User: The target is a bacterial ferredoxin: MAFVVAEPCIKCKYTDCVEVCPVDCFHEGPNFLVIDPDECIDCTLCEPECPVTAIFREEELPEKWEHYTELNADLSQDWPVITEQKDPPPDADEWAEVEEKYEHLER
The starting antibody Fv, numbered sequentially along each chain, is: VH: QITLKESGPTLVKPTQTLTLTCTFSGFSLATDIIMISWIRQPPGKALEWLALIIIKKVLPNNPSLKSRLTVTKDTSKNQVVLTMTNMDPVDTATYYCARMAFSFYYDYWGQGTLVTVSS VL: DIQMTQSPSSLSTSVGDRVTITCRASQGIFSRLAWYQQKPGKAPKLLIYEASTLQSGVASRFSGSGSGTDFTFTISSLQPEDVATYFCQQARYPSATFGQGTKLEIK

Computed backbone of the complex, before any changes:
Amino acid sequence: MAFVVAEPCIKCKYTDCVEVCPVDCFHEGPNFLVIDPDECIDCTLCEPECPVTAIFREEELPEKWEHYTELNADLSQDWPVITEQKDPPPDADEWAEVEEKYEHLER
Amino acid sequence: QITLKESGPTLVKPTQTLTLTCTFSGFSLATDIIMISWIRQPPGKALEWLALIIIKKVLPNNPSLKSRLTVTKDTSKNQVVLTMTNMDPVDTATYYCARMAFSFYYDYWGQGTLVTVSS
Amino acid sequence: DIQMTQSPSSLSTSVGDRVTITCRASQGIFSRLAWYQQKPGKAPKLLIYEASTLQSGVASRFSGSGSGTDFTFTISSLQPEDVATYFCQQARYPSATFGQGTKLEIK
Repeated sequence: MAFVVAEPCIKCKYTDCVEVCPVDCFHEGPNFLVIDPDECIDCTLCEPECPVTAIFREEELPEKWEHYTELNADLSQDWPVITEQKDPPPDADEWAEVEEKYEHLER
Repeated sequence: QITLKESGPTLVKPTQTLTLTCTFSGFSLATDIIMISWIRQPPGKALEWLALIIIKKVLPNNPSLKSRLTVTKDTSKNQVVLTMTNMDPVDTATYYCARMAFSFYYDYWGQGTLVTVSS
Repeated sequence: DIQMTQSPSSLSTSVGDRVTITCRASQGIFSRLAWYQQKPGKAPKLLIYEASTLQSGVASRFSGSGSGTDFTFTISSLQPEDVATYFCQQARYPSATFGQGTKLEIK
């Protein structure tokens, strides 16, 4: 039903997507963002804003990342809401094209 | 119910600036989540998207026209305004404002206003 | 950025006939495609979104199919009131691009 933040966001956290969300459904961790699926209104605005193409409609999420659906739901309950764009981590550009980043997720 | 209406000049000379206003009823820019696009259609040609405005951000304008386009809003008047500089006869078209539904489809359109650019 | 190519550019057929119009995207857009009807001097009217979902109030003789890059619009039995130009639109990005249109006439 909702959009999902997947692996490319880990260690990048550019936050461009936050600026366009009309319902402020993004929650932030140390190096990752998640969408609260209960707050998301499925407006699609955030998807094209992500510089690393990390945001997907749930039913279009690549199979290798299907576990991010539940991860977004779980972490959004623990992590604080983010309502405004912030500077990314200093090394975000170094991680932008790195693959298999799940082990680097900071909870 | 929901209506959109474009207003502004119908005749513009080359190099002049075009200003069009879209006025809405049936929803409020002050309280509702809305997304409005400007779209034009030259006579006998395809529709061309120009610009999008949303509550928090004006998304990038059409790249080929980016330097000529400005879109602003006036929530107190329930209006969105398109400004396009340095008009040329090739810019002759019917100009529409349209509400973008979620997932980027256009479910409500204004009636359109024909803007002719000629000497 | 994403080019939409329609075929044919015009079509003349008889009341009761099946009409098929195709639309091709220059890159994959999932099922994020809309079809519009436009009569002379009027604004476009949304018929189909998400490639195959019929907009409320639209007659059931209209249908759409396809995903990825190749999409088809069908009128199962042409009616006199269906004389119009039909356009496809990619909805992958908010910077919409439209097909050049197919002018439909009755013999």

Expert: All structures and binding outcomes here are computed, not measured.

User: Can you tell me whether heavy-chain K57L and F102N with light-chain R92S damage the interface?

Expert: Yes, predicted binding suffers. Heavy-chain K57 and light-chain R92 form salt bridges with target E49 and E47 respectively, while heavy-chain F102 rests against target I41 and C43. Removing charges that complement this acidic surface may hurt, but the candidate has no reliable pose.

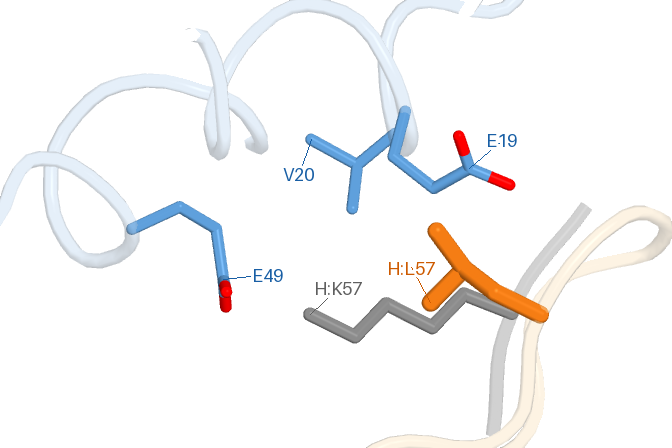
Heavy-chain K57L is overlaid on the earlier pose, old side chain gray, new orange, and target E19, V20 and E49 blue. Throughout, dashed lines are the polar contacts of just the one model drawn; the text counts only contacts that most of the models share.

User: Do light-chain F30N and R32H make a weaker binder?

Expert: Yes, a far weaker one is predicted. Light-chain F30 lies against target E60, and light-chain R32 bridges target E47 and E60. The new contacts are uncertain, but a mostly neutral histidine probably cannot replace those salt bridges.

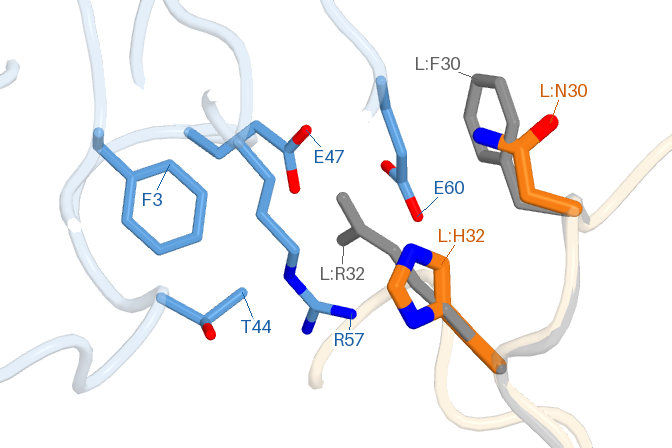
Light-chain R32H and F30N are overlaid on the earlier pose near target E47, R57 and E60.

User: Judge heavy-chain S103G with light-chain Y93R: does binding drop?

Expert: No, modelled binding holds about steady, and the incumbent stays. The serine's hydrogen bonds to target T44 and R57 disappear, and arginine only grazes target P48 where tyrosine packed. Those contacts seem dispensable here.

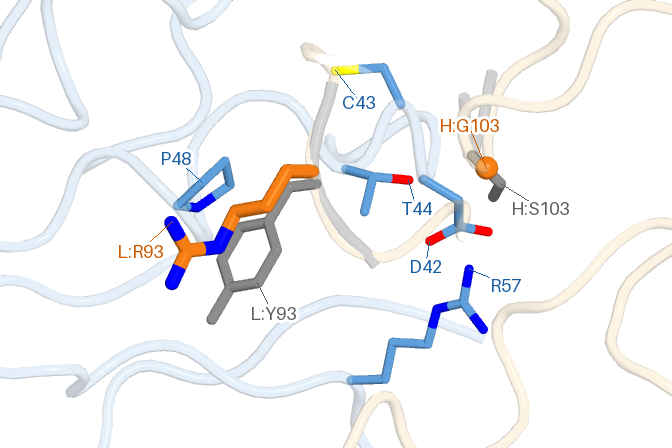
Heavy-chain S103G and light-chain Y93R appear with target T44, P48 and R57.

User: Up, down or flat: how do heavy-chain I54T and light-chain F30Y affect binding?

Expert: Up, by prediction, so this becomes the incumbent. The smaller threonine withdraws from target L45, while tyrosine keeps the contact with target E60. Heavy-chain K56 gains hydrogen bonds to the target backbone at V18 and T83, perhaps outweighing packing lost at target P22 and C43.

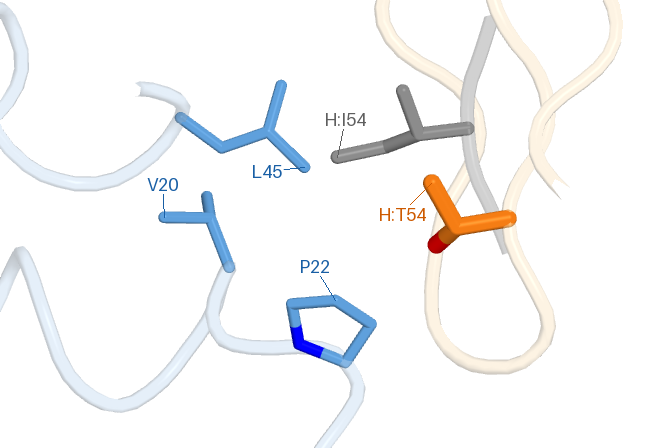
Heavy-chain I54T appears with target V20, P22 and L45.

User: Would heavy-chain S103G and F104G with light-chain P94Y damage the interface?

Expert: No, predicted binding benefits greatly, and all three carry forward. In CDR-L3, light-chain Y94 keeps proline's contact with target P48, reaches target L45 and hydrogen-bonds to target E49. In CDR-H3, heavy-chain G104 gives up packing against target T44 and L45, while heavy-chain G103 bonds backbone to backbone with target D42. Glycine's flexibility may help the loop settle, though no edit is isolated.

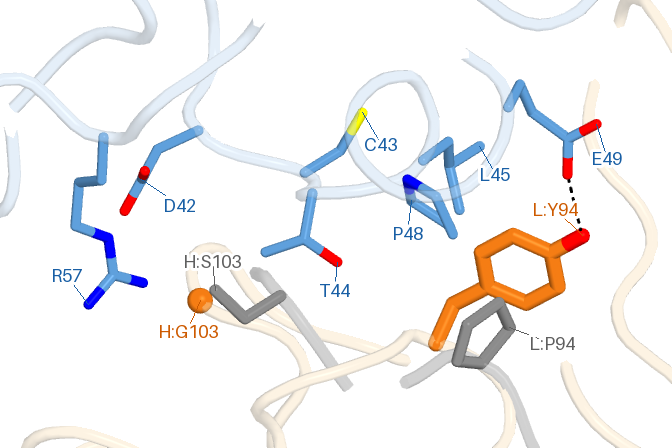
Heavy-chain S103G and light-chain P94Y appear with target D42, L45, P48 and E49.

User: Do light-chain Y30R and R32Y weaken the binder?

Expert: Yes, it is computed to be far weaker, with no dependable pose. The ring against target E60 goes, and tyrosine cannot reproduce the salt bridges from light-chain R32 to target E47 and E60. An arginine elsewhere in CDR-L1 apparently fails to compensate.

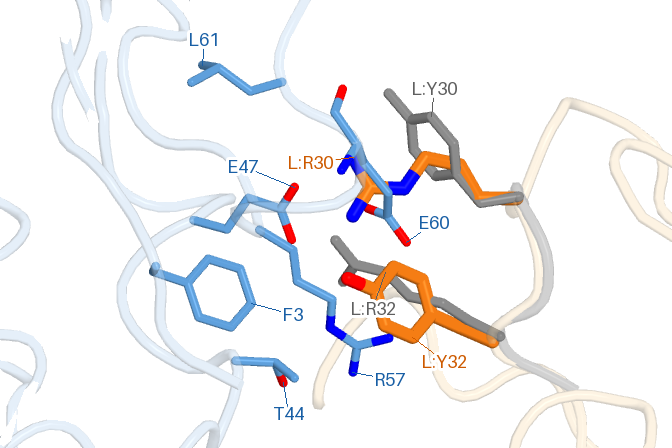
Light-chain R32Y and Y30R are overlaid on the earlier pose near target E47, R57 and E60.

User: Judge heavy-chain F102G with light-chain Y30H: does binding drop?

Expert: No, predicted binding climbs, making this the incumbent. Glycine, like phenylalanine, only brushes target I41 and D42, and histidine still meets target E60. Heavy-chain M35 now reaches target I41, possibly because an underused ring is gone.

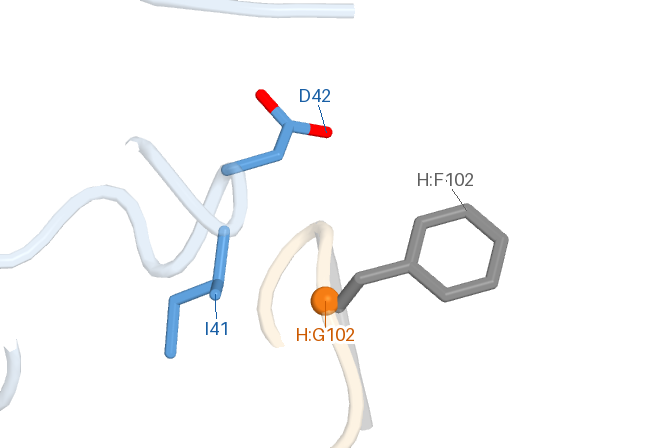
Heavy-chain F102G appears with target I41 and D42.

User: Up, down or flat for heavy-chain G102Y with light-chain Y93V?

Expert: Down, in the prediction. The new tyrosine contacts target I41, but heavy-chain M35 loses that contact, and the shorter valine scarcely reaches target P48. Either edit could be responsible.

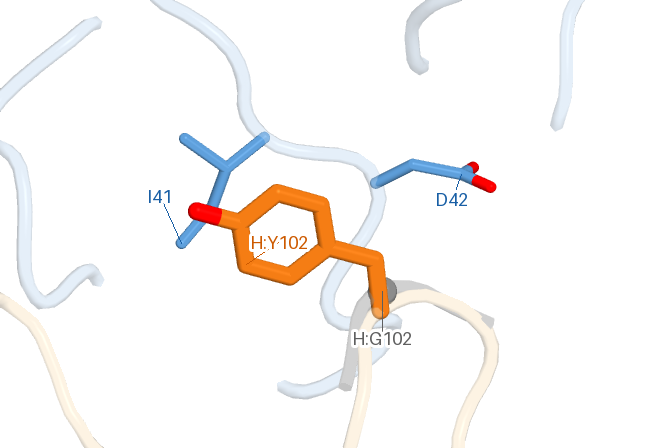
Heavy-chain G102Y appears with target I41 and D42.

User: Would heavy-chain L52Y, I55W and M100Y damage the interface?

Expert: Yes, modelled binding suffers badly. The original side chains fit against target L45, P22 and C43 respectively. Bulky rings may crowd these spots, but there is no trustworthy pose to check.

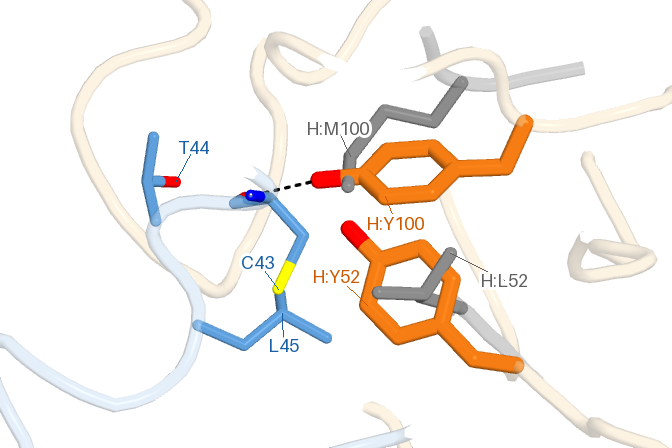
Heavy-chain M100Y and L52Y appear with target C43, T44 and L45.

User: Do heavy-chain G102L and light-chain Y93F make a weaker binder?

Expert: Yes, much weaker by prediction. Phenylalanine preserves packing against target P48, and leucine gains target I41. However, heavy-chain M35, L52 and I55 lose target I41, L45 and P22 respectively, suggesting that added bulk unsettles the surrounding fit.

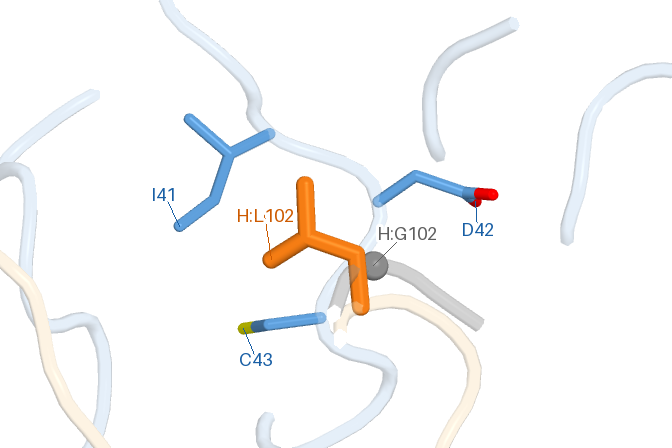
Heavy-chain G102L appears with target I41, D42 and C43.

User: Judge heavy-chain I55W with light-chain Y94M: does binding drop?

Expert: Yes, computed binding drops sharply. Tryptophan retains target P22 and methionine retains target L45, but the tyrosine's contact with target P48 and hydrogen bond to target E49 vanish. Heavy-chain K56 also loses its bonds to target V18 and T83, so both edits may contribute.

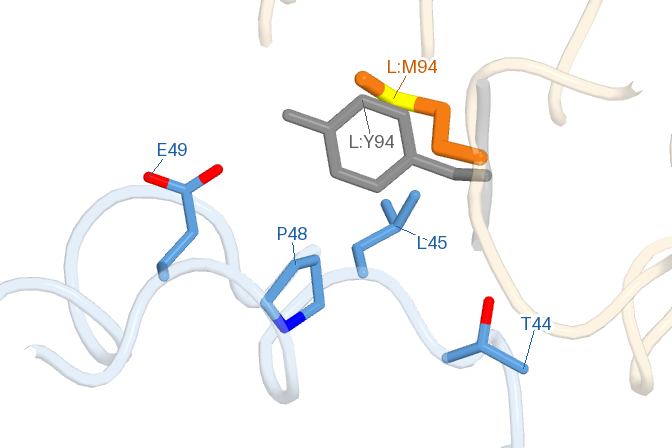
Light-chain Y94M appears with target L45, P48 and E49.

User: Up, down or flat for heavy-chain M100V with light-chain R92N?

Expert: Far down, as modelled. Valine falls short of target C43, and asparagine trades the salt bridge with target E47 for hydrogen bonds to target R57. Heavy-chain G103 switches its backbone bond from target D42 to I41. The new bonds seem poor compensation.

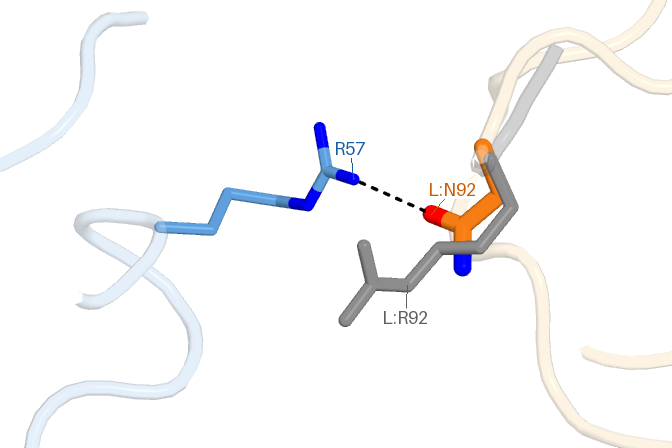
Light-chain R92N appears near target R57, with the old binder overlaid on the new pose.

User: Would heavy-chain I55D and light-chain H30Y damage the interface?

Expert: No, binding is expected to hold, and the incumbent stays. Aspartate loses most of isoleucine's contact with target P22, while either ring lies against target E60. Both positions appear to allow some variation.

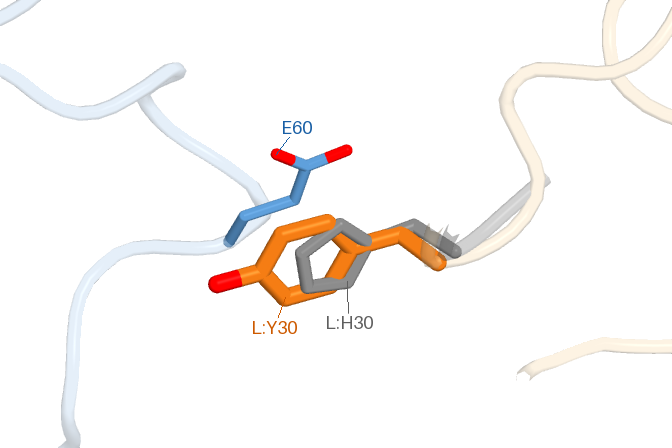
Light-chain H30Y appears with target E60.

User: Do light-chain H30Y and R92Y weaken the binder?

Expert: Yes, it is predicted to be weaker. Contact with target E60 persists, but the salt bridge to target E47 disappears. Since the previous candidate tolerates light-chain H30Y, the lost charge is the likelier cause.

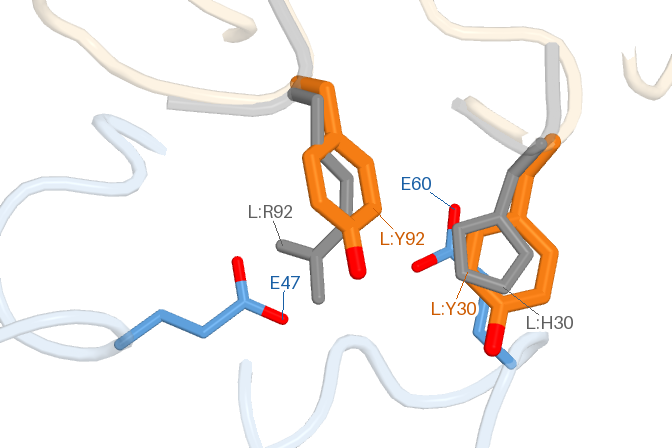
Light-chain H30Y and R92Y appear with target E47 and E60.

User: Judge heavy-chain M100V with G103N: does binding drop?

Expert: Yes, modelled binding drops steeply. Valine again loses target C43, and asparagine loses glycine's backbone bond to target D42. Packing against target I41 and P22 also lapses. The loop may need both methionine's reach and glycine's compactness.

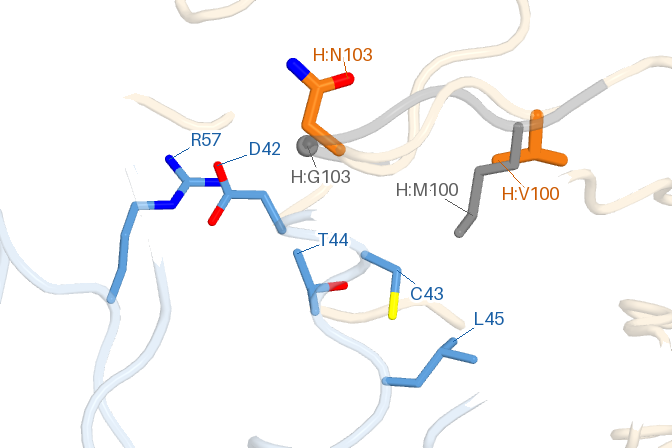
Heavy-chain G103N and M100V appear with target D42, C43, T44 and R57.

User: Up, down or flat for heavy-chain G102F with light-chain H30Y and R92Y?

Expert: Far down, by prediction. The salt bridge to target E47 goes again. Phenylalanine meets target I41 and C43, while heavy-chain M35, I55 and K56 lose target I41, P22 and V18 respectively. The light-chain pair alone costs less, which implicates the added ring.

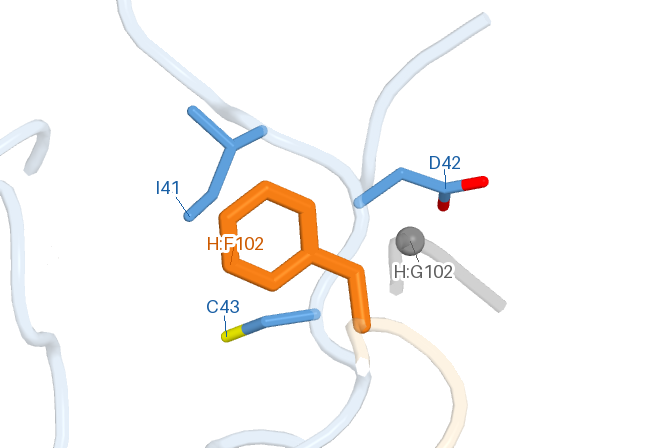
Heavy-chain G102F appears with target I41, D42 and C43.

User: Would heavy-chain L59N and G103F with light-chain R32T damage the interface?

Expert: Yes, predicted binding suffers severely, and the pose shifts. Asparagine loses leucine's packing against target L45, phenylalanine loses the backbone bond to target D42, and threonine forfeits the salt bridges to target E47 and E60. Their effects cannot be separated.

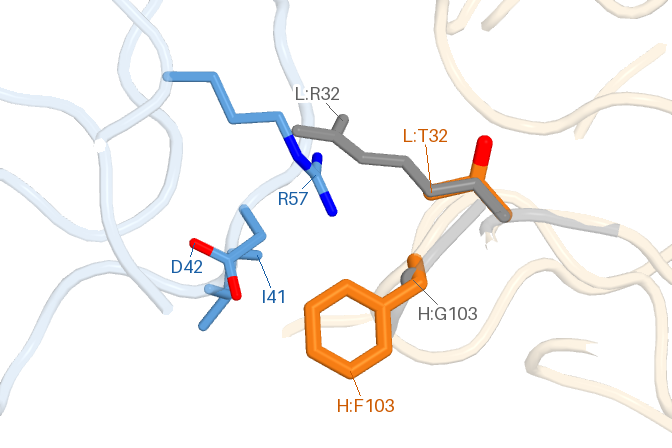
Light-chain R32T and heavy-chain G103F appear near target I41, D42 and R57, with the old binder overlaid on the new pose.

User: Which candidate is best overall?

Expert: The incumbent, carrying heavy-chain I54T, F102G, S103G and F104G with light-chain F30H and P94Y, is predicted to bind far better than the start.
Its sequence is: VH: QITLKESGPTLVKPTQTLTLTCTFSGFSLATDIIMISWIRQPPGKALEWLALITIKKVLPNNPSLKSRLTVTKDTSKNQVVLTMTNMDPVDTATYYCARMAGGGYYDYWGQGTLVTVSS VL: DIQMTQSPSSLSTSVGDRVTITCRASQGIHSRLAWYQQKPGKAPKLLIYEASTLQSGVASRFSGSGSGTDFTFTISSLQPEDVATYFCQQARYYSATFGQGTKLEIK

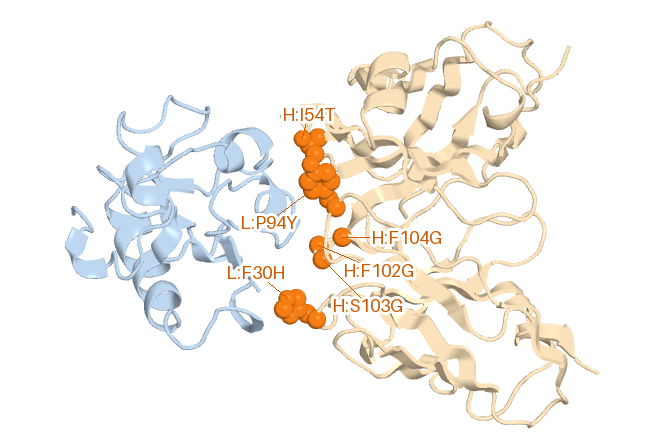
The final complex shows the target in pale blue, the binder in pale orange, and side chains changed from the start as orange spheres.

User: What does this target want from a binder?

Expert: The predictions favor positive charges facing its acids: light-chain R32 at target E47 and E60, light-chain R92 at target E47, and heavy-chain K56 at target D24 and nearby backbone. They favor aliphatic packing from heavy-chain M35, L52, L59 and M100 over target I41, C43 and L45. Light-chain Y94 supplies a ring for target L45 and P48 plus a hydrogen bond to target E49. Glycines at heavy-chain 102 to 104 seem to let the backbone approach target D42, while light-chain 30 accepts histidine or tyrosine.

Because the edits come in groups, individual preferences remain inferences. The predictions argue against removing those arginines or light-chain Y94, shortening heavy-chain M100, or adding bulk at heavy-chain 102 and 103.